Q: The target is a pyridoxamine 5'-phosphate oxidase N-terminal domain-containing protein from the Terrabacteria group.

Target sequence: MAKMAEEVIKAIGEYKPALVATADKNGMPNVSLKGSLRLLDDERVVFVNLRSPRTVKNLQENPFISATAFDPATRKGWRVWGKAEIVTSGALFEKFKKEYAERGTINHVIIINVDEALAF

Starting minibinder sequence: MTREEFIKFLKDNGLIEFDDESASLDTIVASAIDMLRNYADKSKSPKVKKKAQQMLDALEEAYRMLEQ

The predicted pose of the binder on its target:
Amino acid sequence: MAKMAEEVIKAIGEYKPALVATADKNGMPNVSLKGSLRLLDDERVVFVNLRSPRTVKNLQENPFISATAFDPATRKGWRVWGKAEIVTSGALFEKFKKEYAERGTINHVIIINVDEALAF
Amino acid sequence: MTREEFIKFLKDNGLIEFDDESASLDTIVASAIDMLRNYADKSKSPKVKKKAQQMLDALEEAYRMLEQ
């Protein structure tokens, strides 16, 4: 894991929503929009997976994940790359389950352990 | 094409999964294109590059239709 630079931390808070790219075991990509994605700390981001079954299926067989947000008007944004951790129980999971209870059934919280990040 | 029809097209063709449908379509499509270009550039697999390019072509075509 790598500590994210302050400009990346600021950009993640500023540019939303994020898109997340995952891949199956053969590297075939999938893209999903994650309105819940946000900073967990200076080495991690987190999101709730609500209605994206291919995202979870991919992460169960391939932990490599990336996320980005991009403002086309200014052409500014951020990218992170890392490895996913699927969380299905415990205090963090229960916190997000409560927060998103009105949005649907919550089965997976995904932590991205950041390996590389940039703001642009 | 309506916003709802465009989102349905993206879902039905496996281009984007949506946990949140409230964002600007311009932002969603531009971000997905940028992400897929970067993904294809980093891959060493010709098969993966081809799949990523197919998704890019479909997104770009759908976006042109939305602008009309």

All structures and binding outcomes here are computed predictions, not measurements.

The first candidate carries L15Q in a binder loop. How does it fare?

A: Leu15 only grazes the target's Val31. The change is computed to be unfavorable, so the starting design remains the parent sequence. Gln15 gains a backbone hydrogen bond with that valine, and the contacts do not clearly explain the decline.

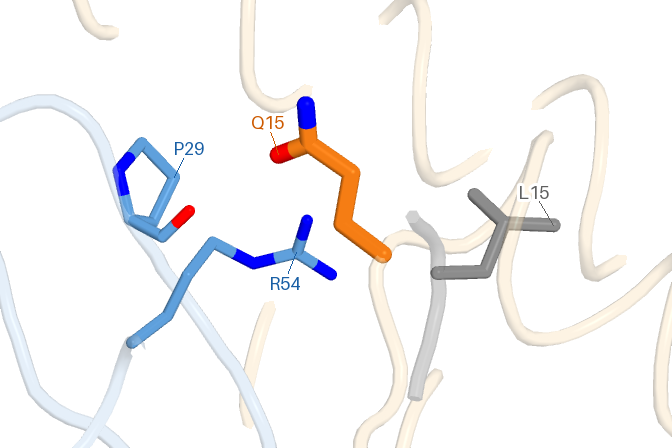
L15Q near target Pro29 and Arg54, with the old side chain gray, the new one orange and target residues blue. Each close-up shows one of several predicted models, with close polar atoms joined by dashes; the text follows the consensus of the predictions, so the two can differ.

Q: What about M55E, in the binder's third helix?

A: Met55 lightly brushes target Pro29. Glutamate here is computed to be strongly unfavorable, and no reliable bound arrangement emerges. A charge may be hard to accommodate beside the nonpolar proline ring, or may disturb the binder's own packing.

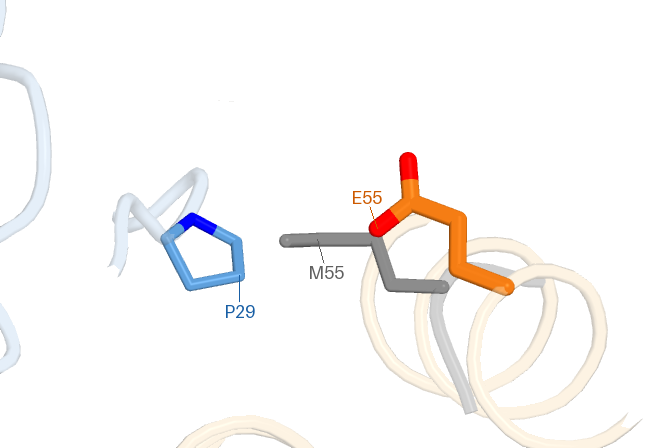
M55E overlaid on the parent's pose, beside target Pro29.

Q: What does D19L do in the binder's loop?

A: Asp19 forms a salt bridge with target Lys34, pairs its backbone with target Leu33, and hydrogen-bonds to the target loop of Leu50, Arg51 and Ser52. The change is computed to be highly unfavorable. The binder's placement becomes uncertain, probably because leucine supplies neither the charge nor the side-chain hydrogen bonds.

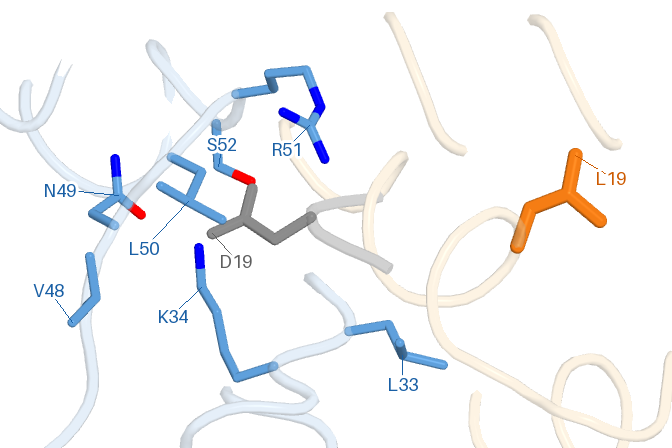
D19L overlaid on the parent's pose, with target Lys34 and Leu50 to Ser52.

Q: And V48P, in the third helix?

A: Val48 rests against target Gly27 and Met28. Proline is computed to be favorable, and this candidate becomes the parent sequence. Pro48 touches the same residues, so the contacts offer no clear reason. Proline is often tolerated near the start of a helix and might adjust how this one sits.

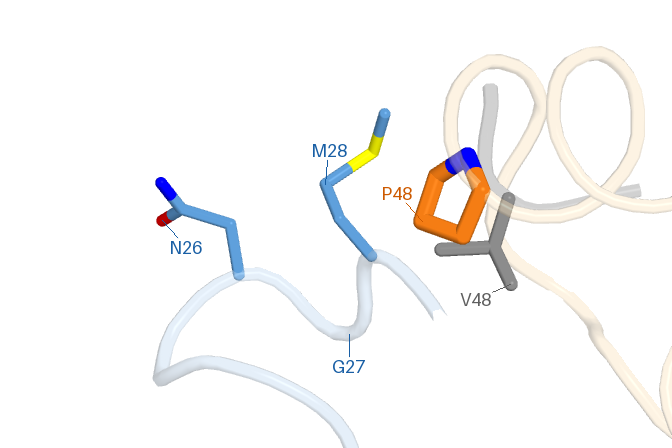
V48P with target Asn26, Gly27 and Met28.

Q: How does P48I compare with that new parent?

A: Replacing Pro48, which lies on target Gly27 and Met28, is computed to be markedly unfavorable. Ile48 keeps both contacts, while target Pro29 loses binder Lys51 and gains binder Leu36. This suggests a shift of the helices, though it hardly explains the size of the effect.

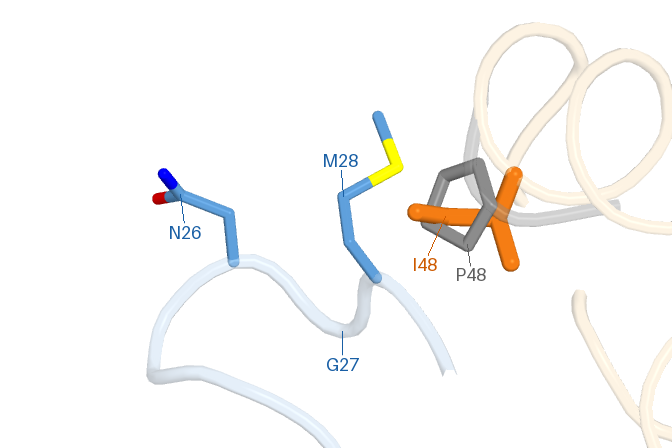
P48I with target Asn26, Gly27 and Met28.

Q: What happens with I16T in the loop?

A: Ile16 leans on target Ser32, and threonine is computed to be very unfavorable. Thr16 only skims target Asn30 and Val31. Although other loop contacts appear, binder Glu17 and Asp19 lose some hydrogen bonds, so isoleucine may help hold them in position.

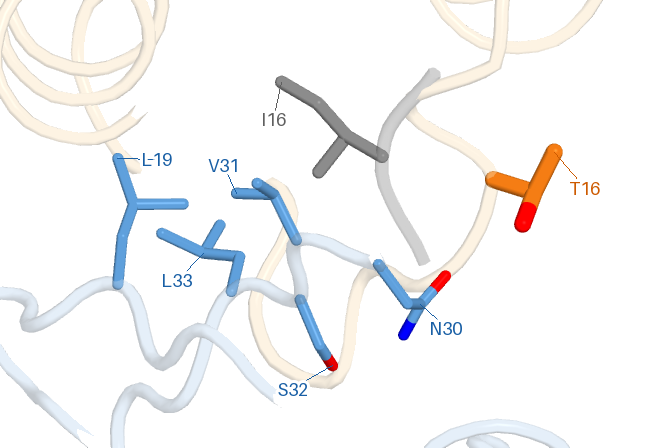
I16T with target Leu19 and Asn30 to Leu33.

Q: What about D19T?

A: Asp19 links target Lys34 with the target loop from Leu50 to Ser52. This change is computed to be strongly unfavorable, leaving no dependable model of the complex. Threonine can hydrogen-bond, but its neutral hydroxyl apparently cannot replace a carboxylate.

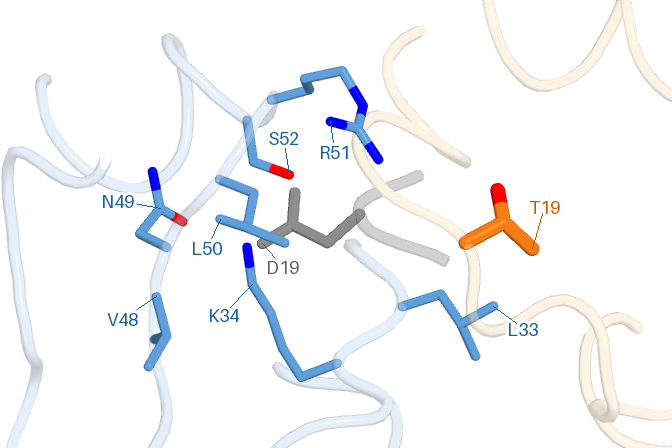
D19T overlaid on the parent's pose, with target Lys34 and Leu50 to Ser52.

Q: How does I28R fare, in the second helix?

A: Ile28 makes a hydrophobic contact with target Leu33. Arginine is computed to be unfavorable by a wide margin, and the binder cannot be placed with confidence. A long, charged side chain probably suits this nonpolar patch poorly.

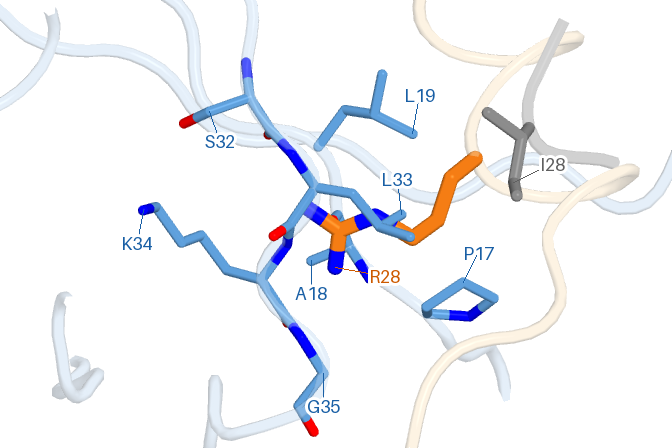
I28R overlaid on the parent's pose, with target Pro17, Leu19 and Leu33.

Q: And L36R, farther along that helix?

A: In the parent sequence, Leu36 sits against target Val31. The change is computed to be highly unfavorable, with no trustworthy binding geometry. The likely cost is stripping water from a charge where a hydrophobic side chain fits.

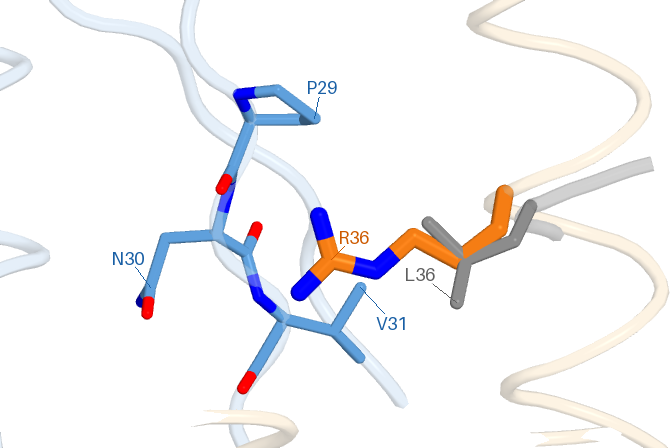
L36R with target Pro29, Asn30 and Val31.

Q: What does D19A give?

A: Asp19 holds the salt bridge to target Lys34 and the hydrogen bonds around target Ser52. Alanine is computed to be very unfavorable, and the bound position is unresolved. Since alanine is small, lost polar interactions are a likelier cause than crowding.

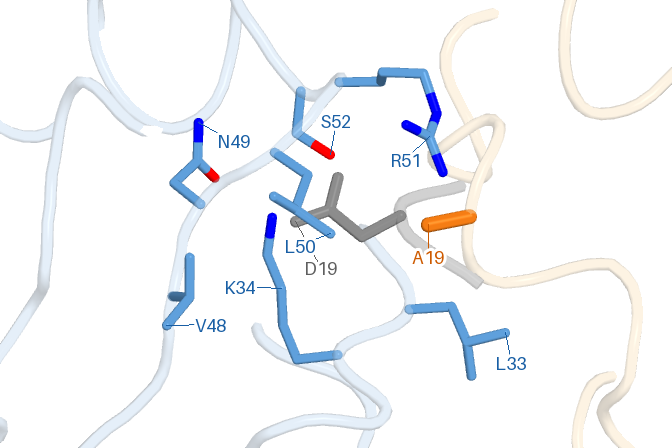
D19A overlaid on the parent's pose, with target Lys34 and Leu50 to Ser52.

Q: How about A30Y, in the second helix?

A: Ala30 touches target Phe70 and Pro72. Tyrosine is computed to be roughly neutral and is not carried forward. Tyr30 meets the same pair, and binder Asp20 gains contacts with target Leu33 and Gly35. There seems to be room for the ring but little reward for it.

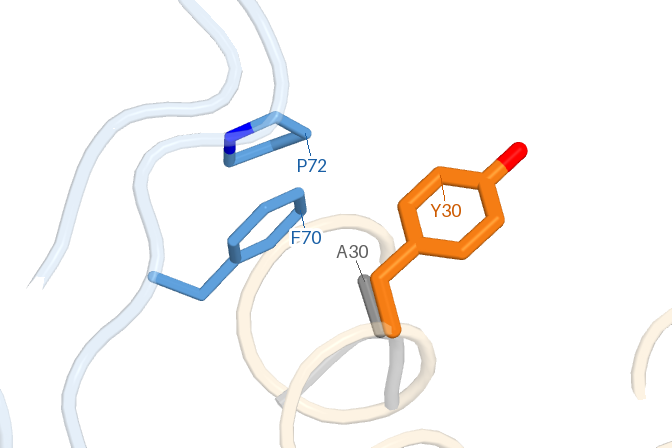
A30Y with target Phe70 and Pro72.

Q: What is predicted for P48Q?

A: Pro48 contacts target Gly27 and Met28, and exchanging it for glutamine is computed to be strongly unfavorable. Gln48 keeps only the glycine contact. Farther away, binder Ala30 leaves target Pro72 and binder Ser31 loses its hydrogen bond to target Phe70, suggesting that the binder sits differently.

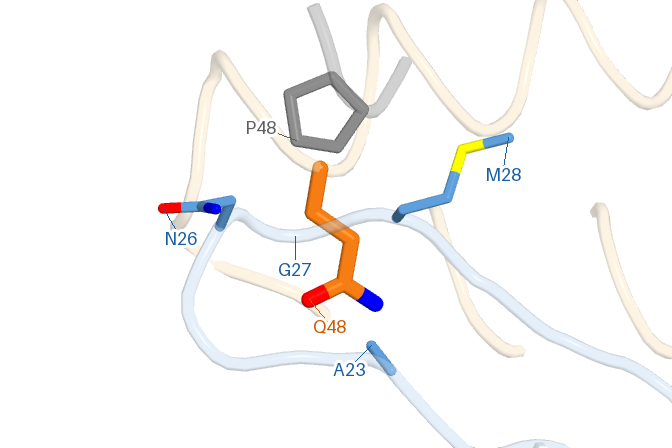
P48Q with target Ala23, Asn26, Gly27 and Met28.

Q: And A32H, in the second helix?

A: Ala32 lies just within reach of target Leu19 and Val31. Histidine is computed to be sharply unfavorable, and no convincing complex results. The space against these hydrophobic strand residues is probably too tight for a polar ring.

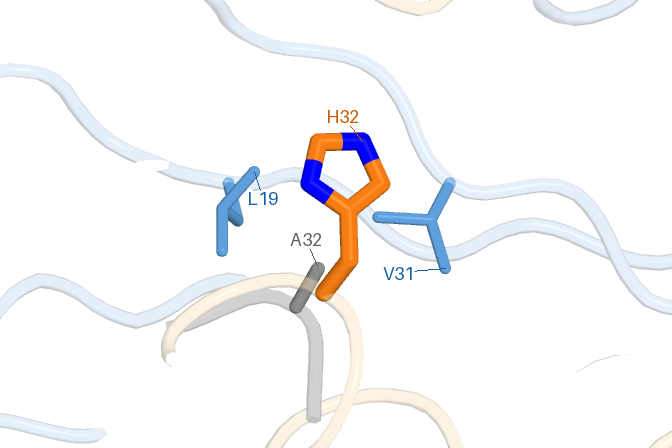
A32H with target Leu19 and Val31.

Q: What does M35A do, a turn farther on?

A: Met35 reaches across the target's strands, touching Leu19, Val20, Ala21, Val31, Ala67 and Thr68. The change is computed to be strongly favorable and joins V48P in the parent sequence. Ala35 keeps the contact with target Leu19, and its backbone hydrogen-bonds to target Ser66.

Elsewhere, binder Ala32 settles onto target Leu19, binder Asp26 meets target Pro72, and binder Asp20 hydrogen-bonds to target Gly35. Binder Tyr39 leaves target Gly27 and Pro29, and binder Pro48 leaves target Met28. Methionine, for all its contacts, may prop the helix away from a better fit.

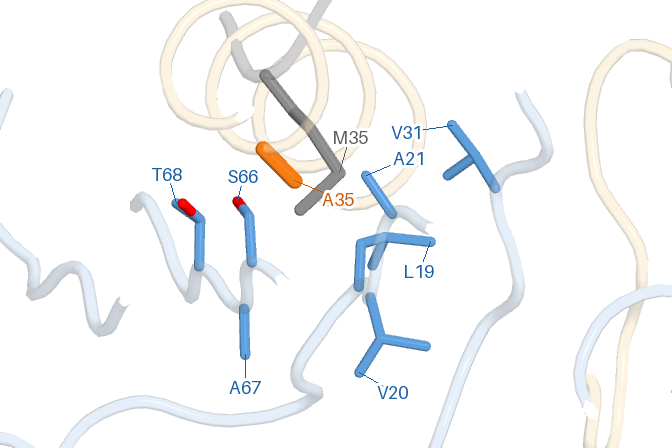
M35A with target Leu19, Ala21, Val31, Ser66 and Thr68.

Q: How does E17R fare in the loop of this parent?

A: Glu17 hydrogen-bonds to target Asn30 and Thr55 and to the backbone of target Arg54 and Thr55, while its own backbone pairs with target Val31 and Leu33. Reversing the charge is computed to be highly unfavorable, with no reliable placement. Glutamate likely caps the exposed amide groups at the start of a target helix, which arginine's side chain cannot do.

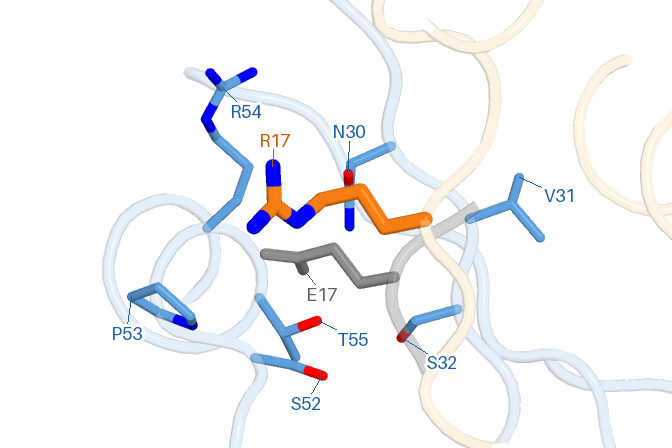
E17R with target Asn30, Ser32, Arg54 and Thr55.

Q: What about P48V, now that the binder has Ala35?

A: Pro48 now touches only target Gly27. Restoring valine is computed to be favorable, giving a new parent sequence. Val48 keeps that contact, while binder Tyr39 and Lys51 gain hydrogen bonds to the target backbone at Phe64 and Asn26, respectively. The earlier preference is reversed, perhaps because Ala35 reseats the binder and alters what position 48 needs.

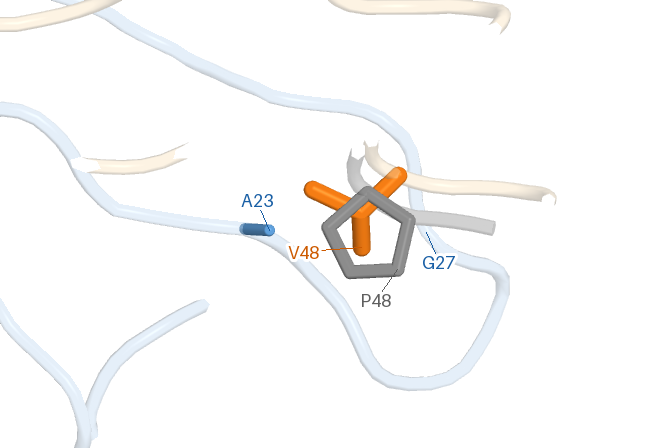
P48V with target Ala23 and Gly27.

Q: And D19S?

A: Asp19 still engages target Lys34 and Leu50 through Ser52. Serine is computed to be very unfavorable, leaving the complex poorly defined. Being small and polar seems insufficient without the carboxylate.

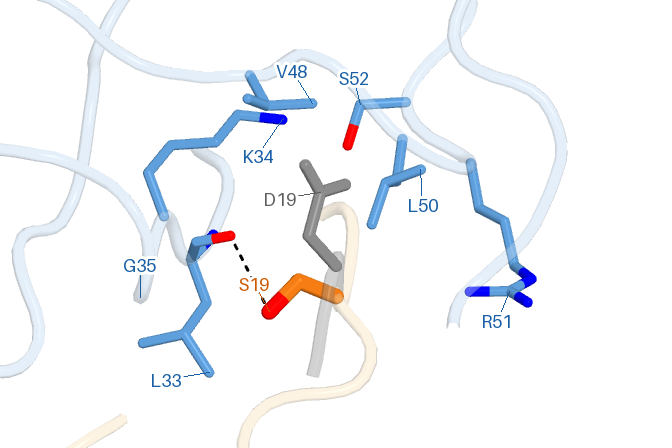
D19S overlaid on the parent's pose, with target Lys34 and Leu50 to Ser52.

Q: What comes of K42R, in the second helix?

A: Lys42 lies against target Phe64 and Trp81 and forms a salt bridge with target Glu116. Predicted binding is essentially unchanged, so lysine stays. Arg42 keeps the tryptophan contact and the salt bridge, suggesting that either positive side chain serves.

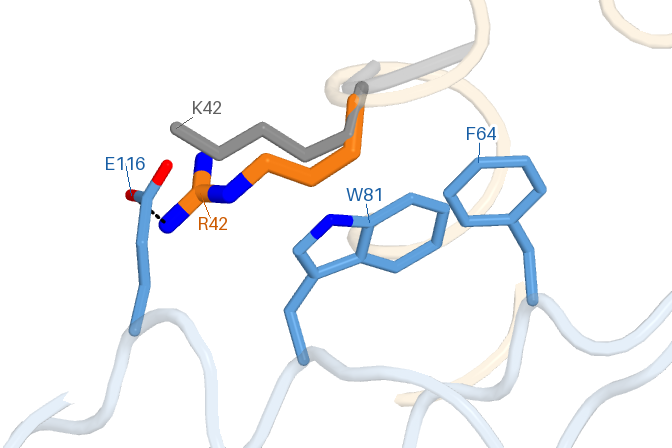
K42R with target Phe64, Trp81 and Glu116.

Q: How does V48I compare?

A: Val48 rests on target Gly27. Isoleucine is computed to be about neutral, and the parent sequence keeps valine. Ile48 also reaches target Ala23, but that extra contact appears to add little.

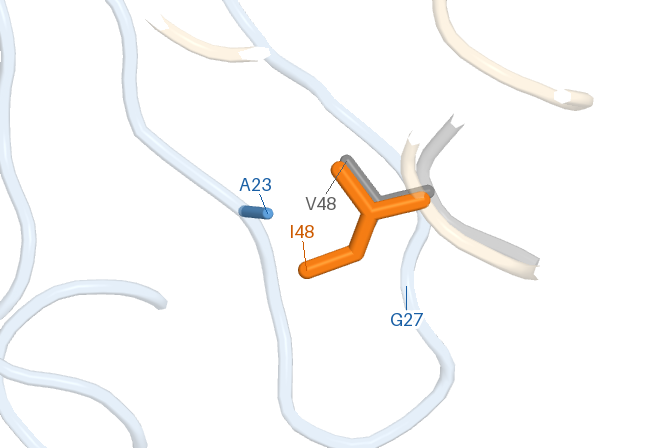
V48I with target Ala23 and Gly27.

Q: Which design comes out best overall?

A: It is the candidate produced by P48V. Because that change undoes V48P, it differs from the start only by M35A. Relative to the start it is computed to be strongly favorable, and its interface is modelled with confidence.

Final sequence: MTREEFIKFLKDNGLIEFDDESASLDTIVASAIDALRNYADKSKSPKVKKKAQQMLDALEEAYRMLEQ

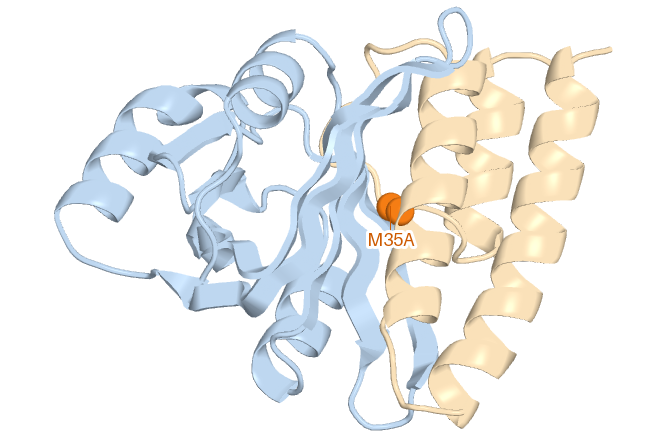
The whole final complex, with the target pale blue, the binder pale orange and the side chain changed by M35A as orange spheres.

Q: What does this target want from a binder?

A: The predictions favor an acidic loop that pairs its backbone with the target strand at Val31 and Leu33. Binder Glu17 should face the target helix at Arg54 and Thr55, and binder Asp19 should bridge target Lys34 and the loop at Leu50 to Ser52. Leucine, threonine, alanine and serine are all poor substitutes for that aspartate, and isoleucine is preferred to threonine at binder position 16.

Along the binder's helices, they favor nonpolar side chains of suitable size: Ile28, Leu36 and Met55 against target Leu33, Val31 and Pro29, and the binder's small Ala32 and Ala35 over target Leu19. In the final model, binder Asp34 and Lys42 form salt bridges with target Arg79 and Glu116, binder Asn38 hydrogen-bonds to target Thr68, and binder Tyr39 lies across the target strands around Ala23 and Phe64.

There is predicted latitude for tyrosine at binder position 30 and arginine at 42. Position 48 depends on its context, favoring proline alongside Met35 but valine or isoleucine alongside Ala35. The predictions argue against losing the carboxylate at binder position 17 or 19, putting charges on the nonpolar face, or placing bulk at positions 32 and 35.